The target was the core-binding domain of the tyrosine recombinase EUBREC_2677 from Agathobacter rectalis: NNLQTHISSYLEYCLAQKRLDEKTIKAYRIDLIQFYNEISISDPCKIASYDLEKYIEKMHLKYKPKSVRRKIASIKAFFHYLE

The starting binder was an antibody Fv, with these heavy and light variable domains: VH: EVKLVESEGGLVQPGSSMKFSCTASGFIDLLDEMAWVRQVPGKGLEWVANIDYAGYLADYLDSLKSRFIISRDNAKNILYLQMSSLKSEDTATYYCARLLMFQLIFYWGQGTTLTVSS VL: DIVMTQSQKFMSTSVGDRVSVTCKASQNILKSLAWYQQKPGQSPKALIYSASKRYSGVPDRFTGSGSGTDFTLTINNVQSEDLAYFCQQFDDDTVTFGGGTKLEIK

Predicted starting complex, target first:
Amino acid sequence: NNLQTHISSYLEYCLAQKRLDEKTIKAYRIDLIQFYNEISISDPCKIASYDLEKYIEKMHLKYKPKSVRRKIASIKAFFHYLE
Amino acid sequence: EVKLVESEGGLVQPGSSMKFSCTASGFIDLLDEMAWVRQVPGKGLEWVANIDYAGYLADYLDSLKSRFIISRDNAKNILYLQMSSLKSEDTATYYCARLLMFQLIFYWGQGTTLTVSS
Amino acid sequence: DIVMTQSQKFMSTSVGDRVSVTCKASQNILKSLAWYQQKPGQSPKALIYSASKRYSGVPDRFTGSGSGTDFTLTINNVQSEDLAYFCQQFDDDTVTFGGGTKLEIK
């Protein structure tokens, strides 16, 4: 139930599947570690839409829309894995 | 606990090549990266290079990219830094380091000193 | 590259004092800032990560604060050792360090 543990499991799963190239996995890692460090919720099941909206707003203050879309894709892929 | 031990340093002339190794004992997380960071006398700390767990993707400080090569041998748990065309400004203490992915901090070895002087 | 500036290279203080070491980033690095302590002749040791979280085993007299571009390491009950403190950013897979702040004990 720890966000860090689930992110680790997901990234290890991505490495083991060998369906994604190394650069894509590195990008996911960067995006998910950033997400982990910026969000204060340790249980991924308790992360609500509001929490994600606040995170996305923070990302738009720093990054161009194309980069934010990529970061959102990384997060979506992670949460899909958890389903 | 991981211990990082760098190979012995040295005094070399400008234009020379040198290779450092770093032996890691203990478990290293598959997601953590390994790195070299140097401490230049009077100028502080400078990131040199890092390499992913698999050893396929390496990133370098732009000014060093043409002369320095980071690599690793996972079977032996050894990290390498190959340095060529050495200059006096490369004089520094070189640290082997483990980048802890979730904390985004370095865990440092003991350091090894390279002196480049004619 | 993101430049990390520690404007005070040296700070005079006394044992037992409370000292604040500052670090400024040239652009928004969110909370991606760490602090290290380095004793003479030794490698750096991590103190703070994610701007304000203490690394394992670090005493609570070390406190980190800030986000964005302005960051502070607060040191309570300064010890008698001649120590240096460095900040570090890691944003989008780039790493740069501040120039360091050395405490001079009176």

The site was largely helical. The heavy chain faced the target's Leu11 and Ile33 and charged residues such as Glu22, Lys26 and Arg29, while the light chain reached toward its Glu38, Lys62 and Lys71. Numbering runs sequentially along each chain, without an antibody numbering scheme, and residues not labelled heavy or light belong to the target.

Every structure here, and every gain, loss or tie, was computed rather than measured. Each step was compared with the parent sequence, meaning the best design up to that point.

The first step, light Ile29→Lys/Asp92→Ile, sharply reduced predicted binding and left no reliable pose. Light Asp92, in CDR-L3, had formed a salt bridge with the target's Lys71 and a hydrogen bond with Tyr63, neither possible for an isoleucine side chain. Light Ile29 had grazed Lys62, where another positive charge may have been unwelcome.

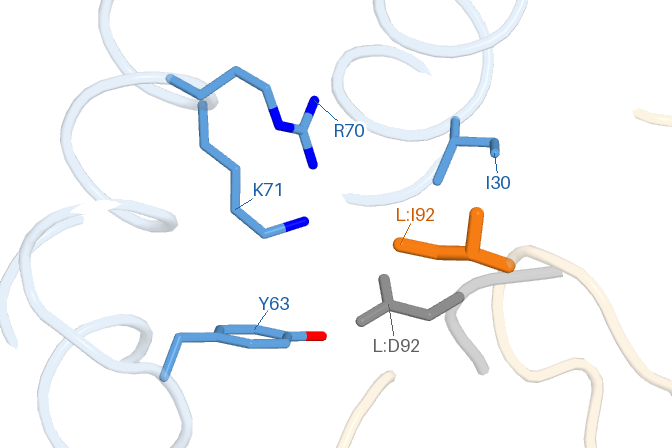
Light Asp92→Ile laid onto the parent's pose near Tyr63 and Lys71, with the old side chain gray, the new one orange and target residues blue. Dashes in these pictures mark polar contacts in a single prediction; a bond that most other predictions lack is treated as absent in the text.

Heavy Phe102→Val with light Leu30→Pro gave a much poorer predicted binder, again without a dependable pose. Heavy Phe102, in CDR-H3, had nestled against the target's Gln4, Ile7, Ile33 and Tyr36, and light Leu30 against Glu38, Lys58 and Lys62. Valine has less reach and proline constrains the backbone, so either swap could have undermined that packing.

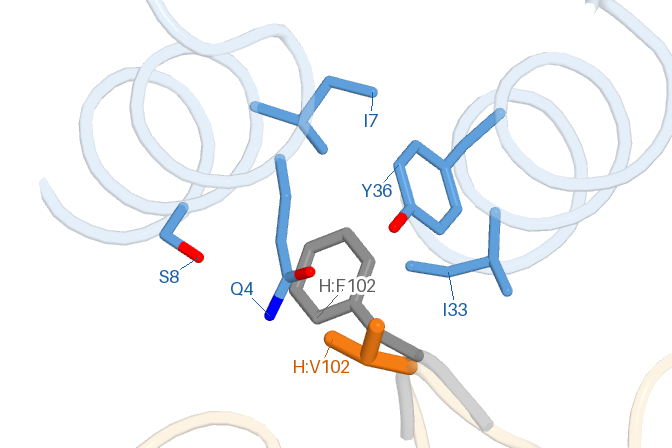
Heavy Phe102→Val laid onto the parent's pose among target Gln4, Ile7, Ile33 and Tyr36.

With heavy Leu57→Phe/Phe102→Tyr, the modelled interface deteriorated severely, and the antibody could not be placed with confidence. Heavy Leu57, in CDR-H2, had rested on the target's Glu22, Lys23 and Lys26. A rigid ring might have fitted badly there, or the added hydroxyl at heavy 102 might have interfered; this step could not separate them.

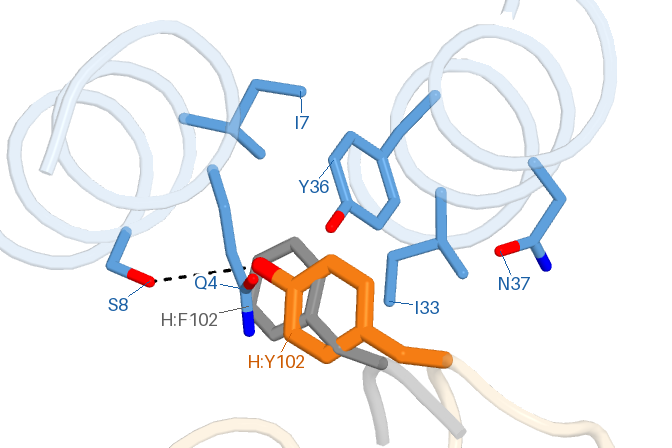
Heavy Phe102→Tyr beside target Gln4, Ile7, Ser8, Ile33 and Tyr36.

Heavy Leu31→Phe/Gln103→Lys with light Ser32→Thr improved predicted binding, and all three swaps entered the parent sequence. In CDR-H1, heavy Leu31 had touched the target's Ser8 and Leu11, whereas the phenylalanine spread across Leu11, Glu12, Leu15 and Arg29. Heavy Tyr53 gained packing on Leu15 and Arg29, and heavy Asp29 no longer sat near the like-charged Glu12. Heavy Lys103 made no lasting contact and light Thr32 only brushed Glu38, so the ring was the likeliest contributor, though it was not tested alone.

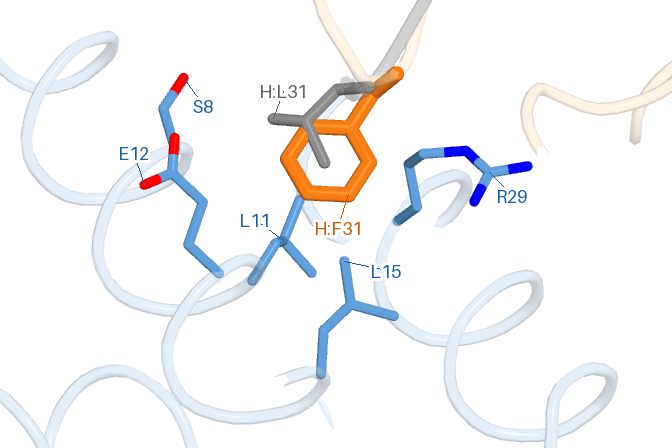
Heavy Leu31→Phe with target Leu11, Glu12, Leu15 and Arg29.

Light Asn28→Val/Asp93→Glu scored far below this new parent. Light 28 kept its backbone hydrogen bond to the target's Lys62. Light Asp93, however, had been salt-bridged to Lys26, and the longer glutamate retained only packing on Ile30. Heavy Tyr53 also left Arg29. The lost bridge may have mattered, but so may replacing a polar loop residue with valine.

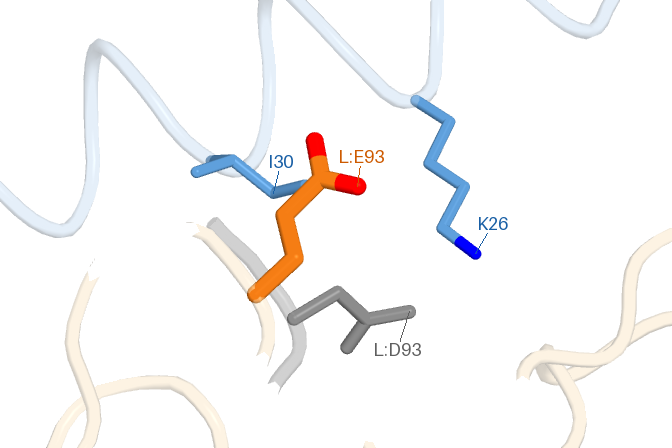
Light Asp93→Glu near target Lys26 and Ile30.

Heavy Gly55→His together with light Lys31→Asn made a better predicted binder, and both were carried forward. The histidine packed against the target's Glu22, which glycine had not engaged, while the asparagine preserved the backbone hydrogen bond to Glu38. Around CDR-H2, heavy Asp52 traded its proximity to the like-charged Glu22 for a salt bridge with Arg29, and heavy Ala54 took over contact with Leu15 from heavy Phe31 and Tyr53. That better charge pairing plausibly helped.

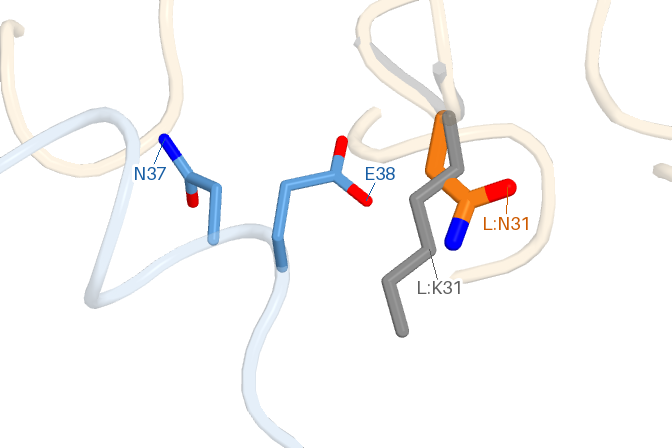
Light Lys31→Asn beside target Asn37 and Glu38.

Heavy Leu30→Val/Asp52→Tyr/Leu104→Trp was expected to reduce affinity substantially. The tyrosine packed on the target's Lys26 and Arg29 and hydrogen-bonded to the latter, but the salt bridge was gone. Heavy 30 lost its contact with Leu15, and the tryptophan, for all its bulk, packed only on Ile33, as leucine had. New contacts elsewhere apparently did not make up for the losses.

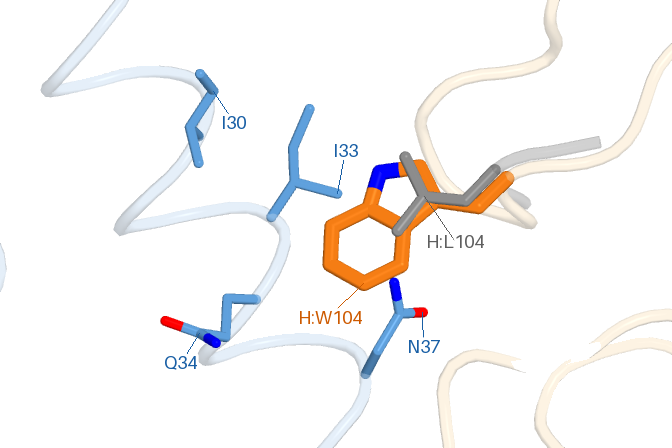
Heavy Leu104→Trp near target Ile30, Ile33, Gln34 and Asn37.

Heavy Phe31→Lys, made alone, reduced predicted binding. The lysine formed a salt bridge with the target's Glu12 but gave up the ring's packing across Ser8, Leu11, Glu12 and Arg29. Broad coverage seemed to be worth more here than a charge pair, which water can readily compete for.

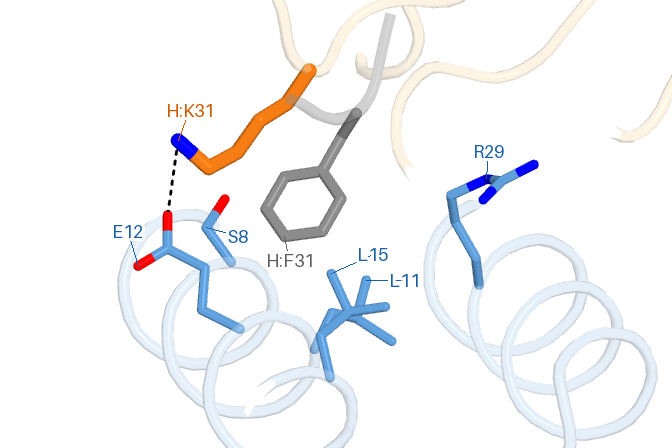
Heavy Phe31→Lys among target Ser8, Leu11, Glu12, Leu15 and Arg29.

The modelled interface improved with heavy Ala54→Ile, which joined the parent sequence. Both side chains touched the target's Leu15, but the larger isoleucine probably buried more of that hydrophobic surface. Elsewhere, light Asn28 lost its backbone hydrogen bond to Lys62, and light Asp92 was no longer close to the target's like-charged Asp31. As the only swap, the isoleucine could be credited with the gain.

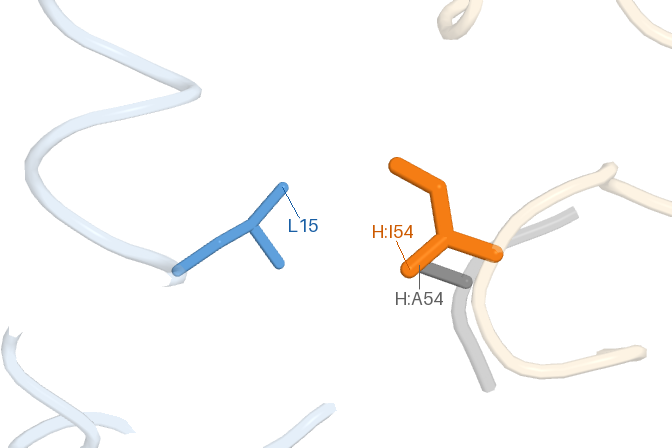
Heavy Ala54→Ile next to target Leu15.

Heavy Phe102→Pro scored far below the parent. Proline still touched the target's Gln4, Ile33 and Tyr36 and added a backbone hydrogen bond to Asn37, but it did not reach Ile7. The effects spread to the light chain: light Asn31 lost Glu38 and light Asp91 lost its bridge to Lys62, although light Asp92 gained one to Arg70. This suggested that the aromatic ring helped seat the whole Fv.

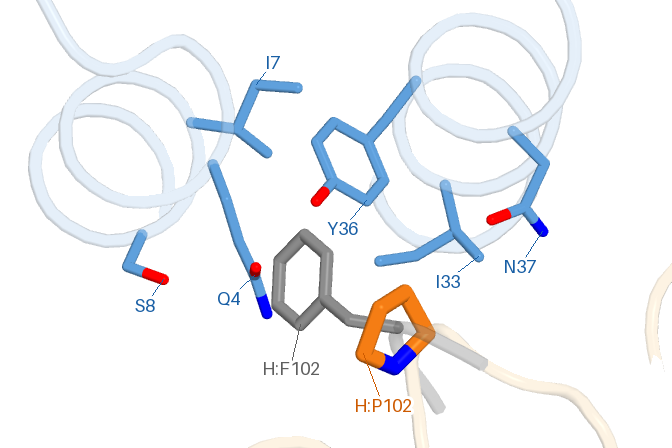
Heavy Phe102→Pro with target Gln4, Ile7, Ile33, Tyr36 and Asn37.

For heavy Ile54→Ser with light Ile29→Lys/Asn31→Asp, predicted binding fell steeply and no trustworthy pose emerged. Each swap had a plausible cost. Serine removed hydrophobic bulk from the target's Leu15, aspartate brought negative charge toward Glu38, and lysine again brought positive charge toward Lys62.

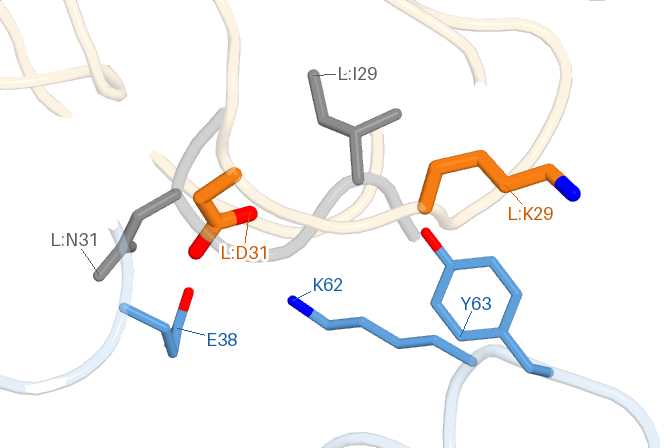
Light Asn31→Asp and Ile29→Lys near target Glu38, Lys62 and Tyr63.

Heavy Leu57→Tyr with light Asp92→Tyr was a poorer predicted binder. The heavy tyrosine hydrogen-bonded to the target's Glu22 but lost Lys23. The light tyrosine exchanged the Lys71 salt bridge for packing on Ile30 and Gln34 and a hydrogen bond to Asn37. Meanwhile heavy Leu104 came away from Ile33 and light Asn31 from Glu38, so the new contacts seemed to come at the expense of established ones.

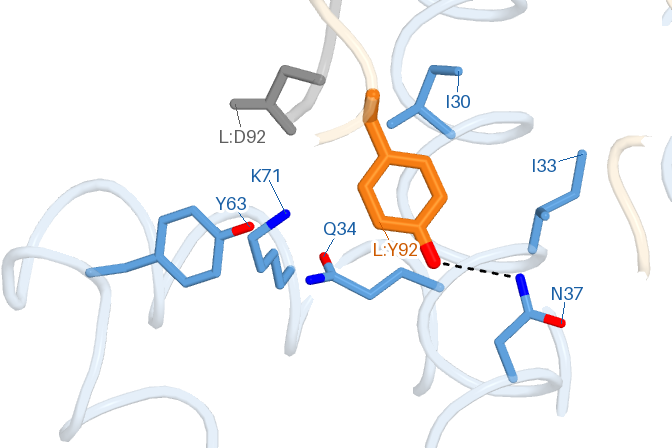
Light Asp92→Tyr with target Ile30, Gln34, Asn37 and Lys71.

Heavy Phe102→Tyr with light Asp93→Glu left predicted binding essentially unchanged. Tyrosine kept the ring's packing and added hydrogen bonds to the target's Ser8. Light Asp93 had no stable contact in this parent, and glutamate packed on Lys26 and Ile30. Both swaps had appeared in earlier losses, so this tie cast suspicion on their former partners, heavy Leu57→Phe and light Asn28→Val, although the parent had changed since. Neither swap was kept.

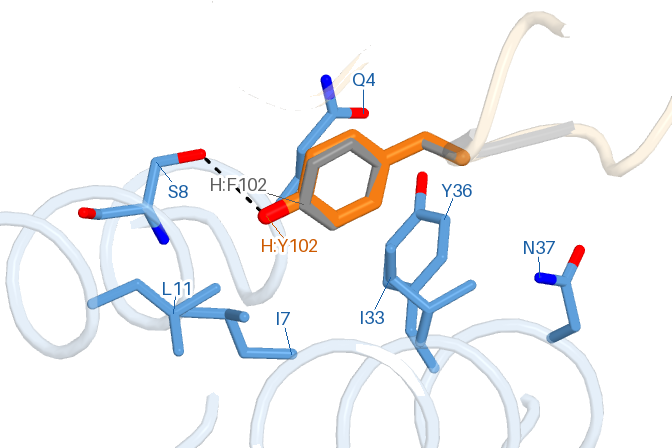
Heavy Phe102→Tyr with target Gln4, Ile7, Ser8, Ile33 and Tyr36.

Light Asp92→Glu/Val95→Ile scored about level with the parent, which stayed in place. Glutamate preserved the salt bridge to the target's Lys71 while approaching its like-charged Asp31, and light 95 made no lasting contact with either side chain. Either acid appeared adequate at light 92.

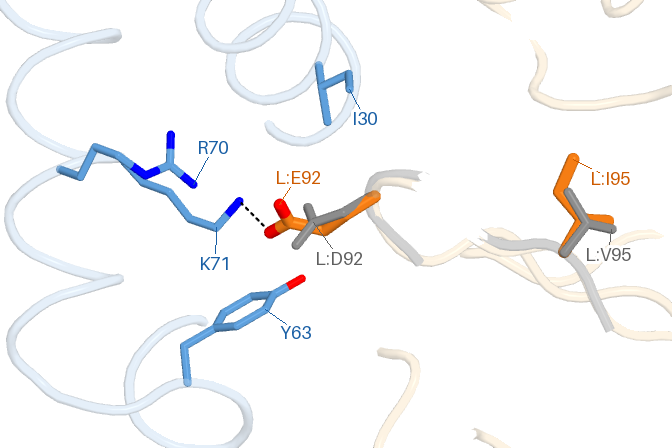
Light Asp92→Glu and Val95→Ile, with target Ile30, Tyr63, Arg70 and Lys71.

Predicted binding was greatly reduced by heavy Ile54→Val/Leu57→Glu with light Asn31→Lys. Valine still touched the target's Leu15, but the glutamate abandoned leucine's packing and sat near the negative Glu22. The lysine kept its hold on Glu38 while lying close to the positive Lys58. Repulsion at both places was a reasonable explanation, with the smaller valine perhaps adding to the cost.

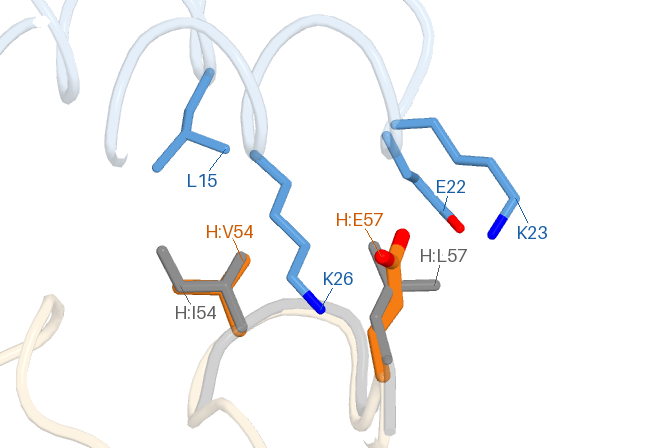
Heavy Leu57→Glu and Ile54→Val near target Leu15, Glu22, Lys23 and Lys26.

Heavy His55→Tyr/Leu57→Trp made the modelled interface deteriorate markedly. Tyrosine reached the target's Leu15 as well as Glu22, but tryptophan lost Lys26. The salt bridges from heavy Asp52 to Arg29 and from light Asp92 to Lys71 also disappeared, as though the larger rings had shifted the antibody on the site.

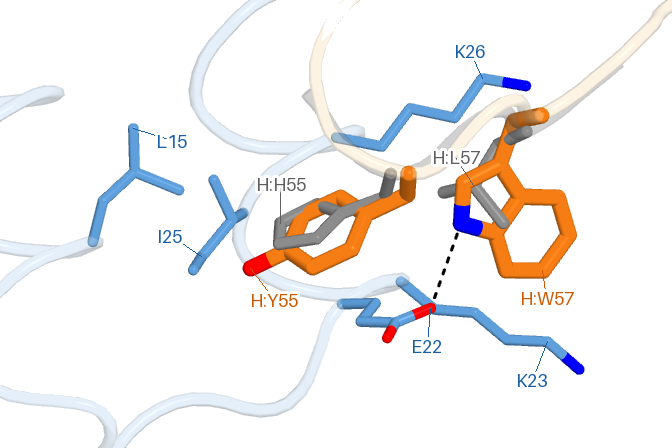
Heavy Leu57→Trp and His55→Tyr with target Leu15, Glu22, Lys23 and Lys26.

Heavy Leu30→Gly/Asp59→Glu with light Asn31→His made little difference to predicted binding and was not adopted. Glycine gave up packing on the target's Glu12, glutamate maintained the bridge to Lys26, and histidine added a hydrogen bond to Glu38. Light Asp93 also regained its bridge to Lys26. Small gains and losses may have cancelled.

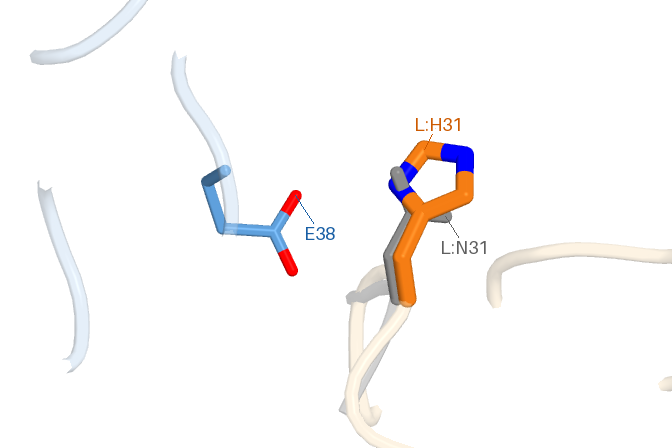
Light Asn31→His beside target Glu38.

The best design overall was therefore the one reached with the isoleucine swap at heavy 54. It carried heavy Leu31→Phe/Ala54→Ile/Gly55→His/Gln103→Lys and light Lys31→Asn/Ser32→Thr, had a confidently modelled interface, and was a far better predicted binder than the start.

Its sequence was: VH: EVKLVESEGGLVQPGSSMKFSCTASGFIDLFDEMAWVRQVPGKGLEWVANIDYIHYLADYLDSLKSRFIISRDNAKNILYLQMSSLKSEDTATYYCARLLMFKLIFYWGQGTTLTVSS VL: DIVMTQSQKFMSTSVGDRVSVTCKASQNILNTLAWYQQKPGQSPKALIYSASKRYSGVPDRFTGSGSGTDFTLTINNVQSEDLAYFCQQFDDDTVTFGGGTKLEIK

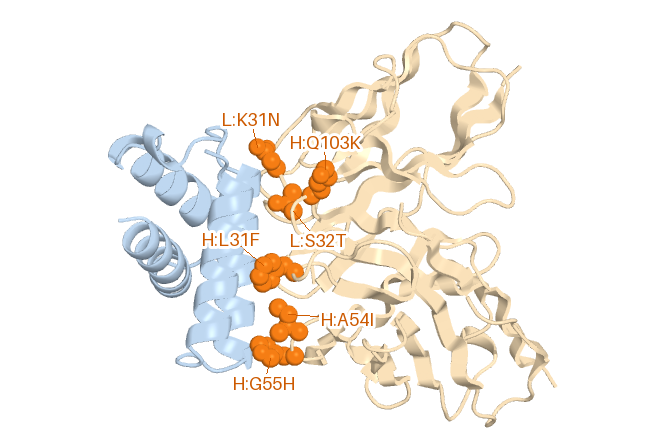
The whole final complex, with the target pale blue, the binder pale orange and side chains that differ from the start as orange spheres.

Taken together, the predictions favored well-fitted hydrophobic packing supported by matched charges. The clearest evidence, from single swaps, was for phenylalanine at heavy 31 over the target's Leu11 and Leu15, isoleucine at heavy 54 on Leu15, and an aromatic ring at heavy 102 against Ile7, Ile33 and Tyr36, where tyrosine also seemed acceptable. Heavy Met101 and Leu104 completed the cover on Ile33, while heavy His55 and Leu57 lay against Glu22.

Around that packing, the favored designs presented acids to the target's basic residues: heavy 33 and 52 to Arg29, heavy 59 to Lys26, light 91 to Lys62 and light 92 to Lys71. Glutamate appeared to serve about as well as aspartate at heavy 59 and light 92. Near Glu38, the models favored leucine at light 30 and a neutral polar residue at light 31.

The predictions argued against lysine at heavy 31 and proline at heavy 102. With less certainty, because the swaps came in groups, they also disfavored aromatic or acidic replacements for heavy Leu57, removing the acids at heavy 52 and light 92, and placing charges at light 29 or 31 near like charges on the target.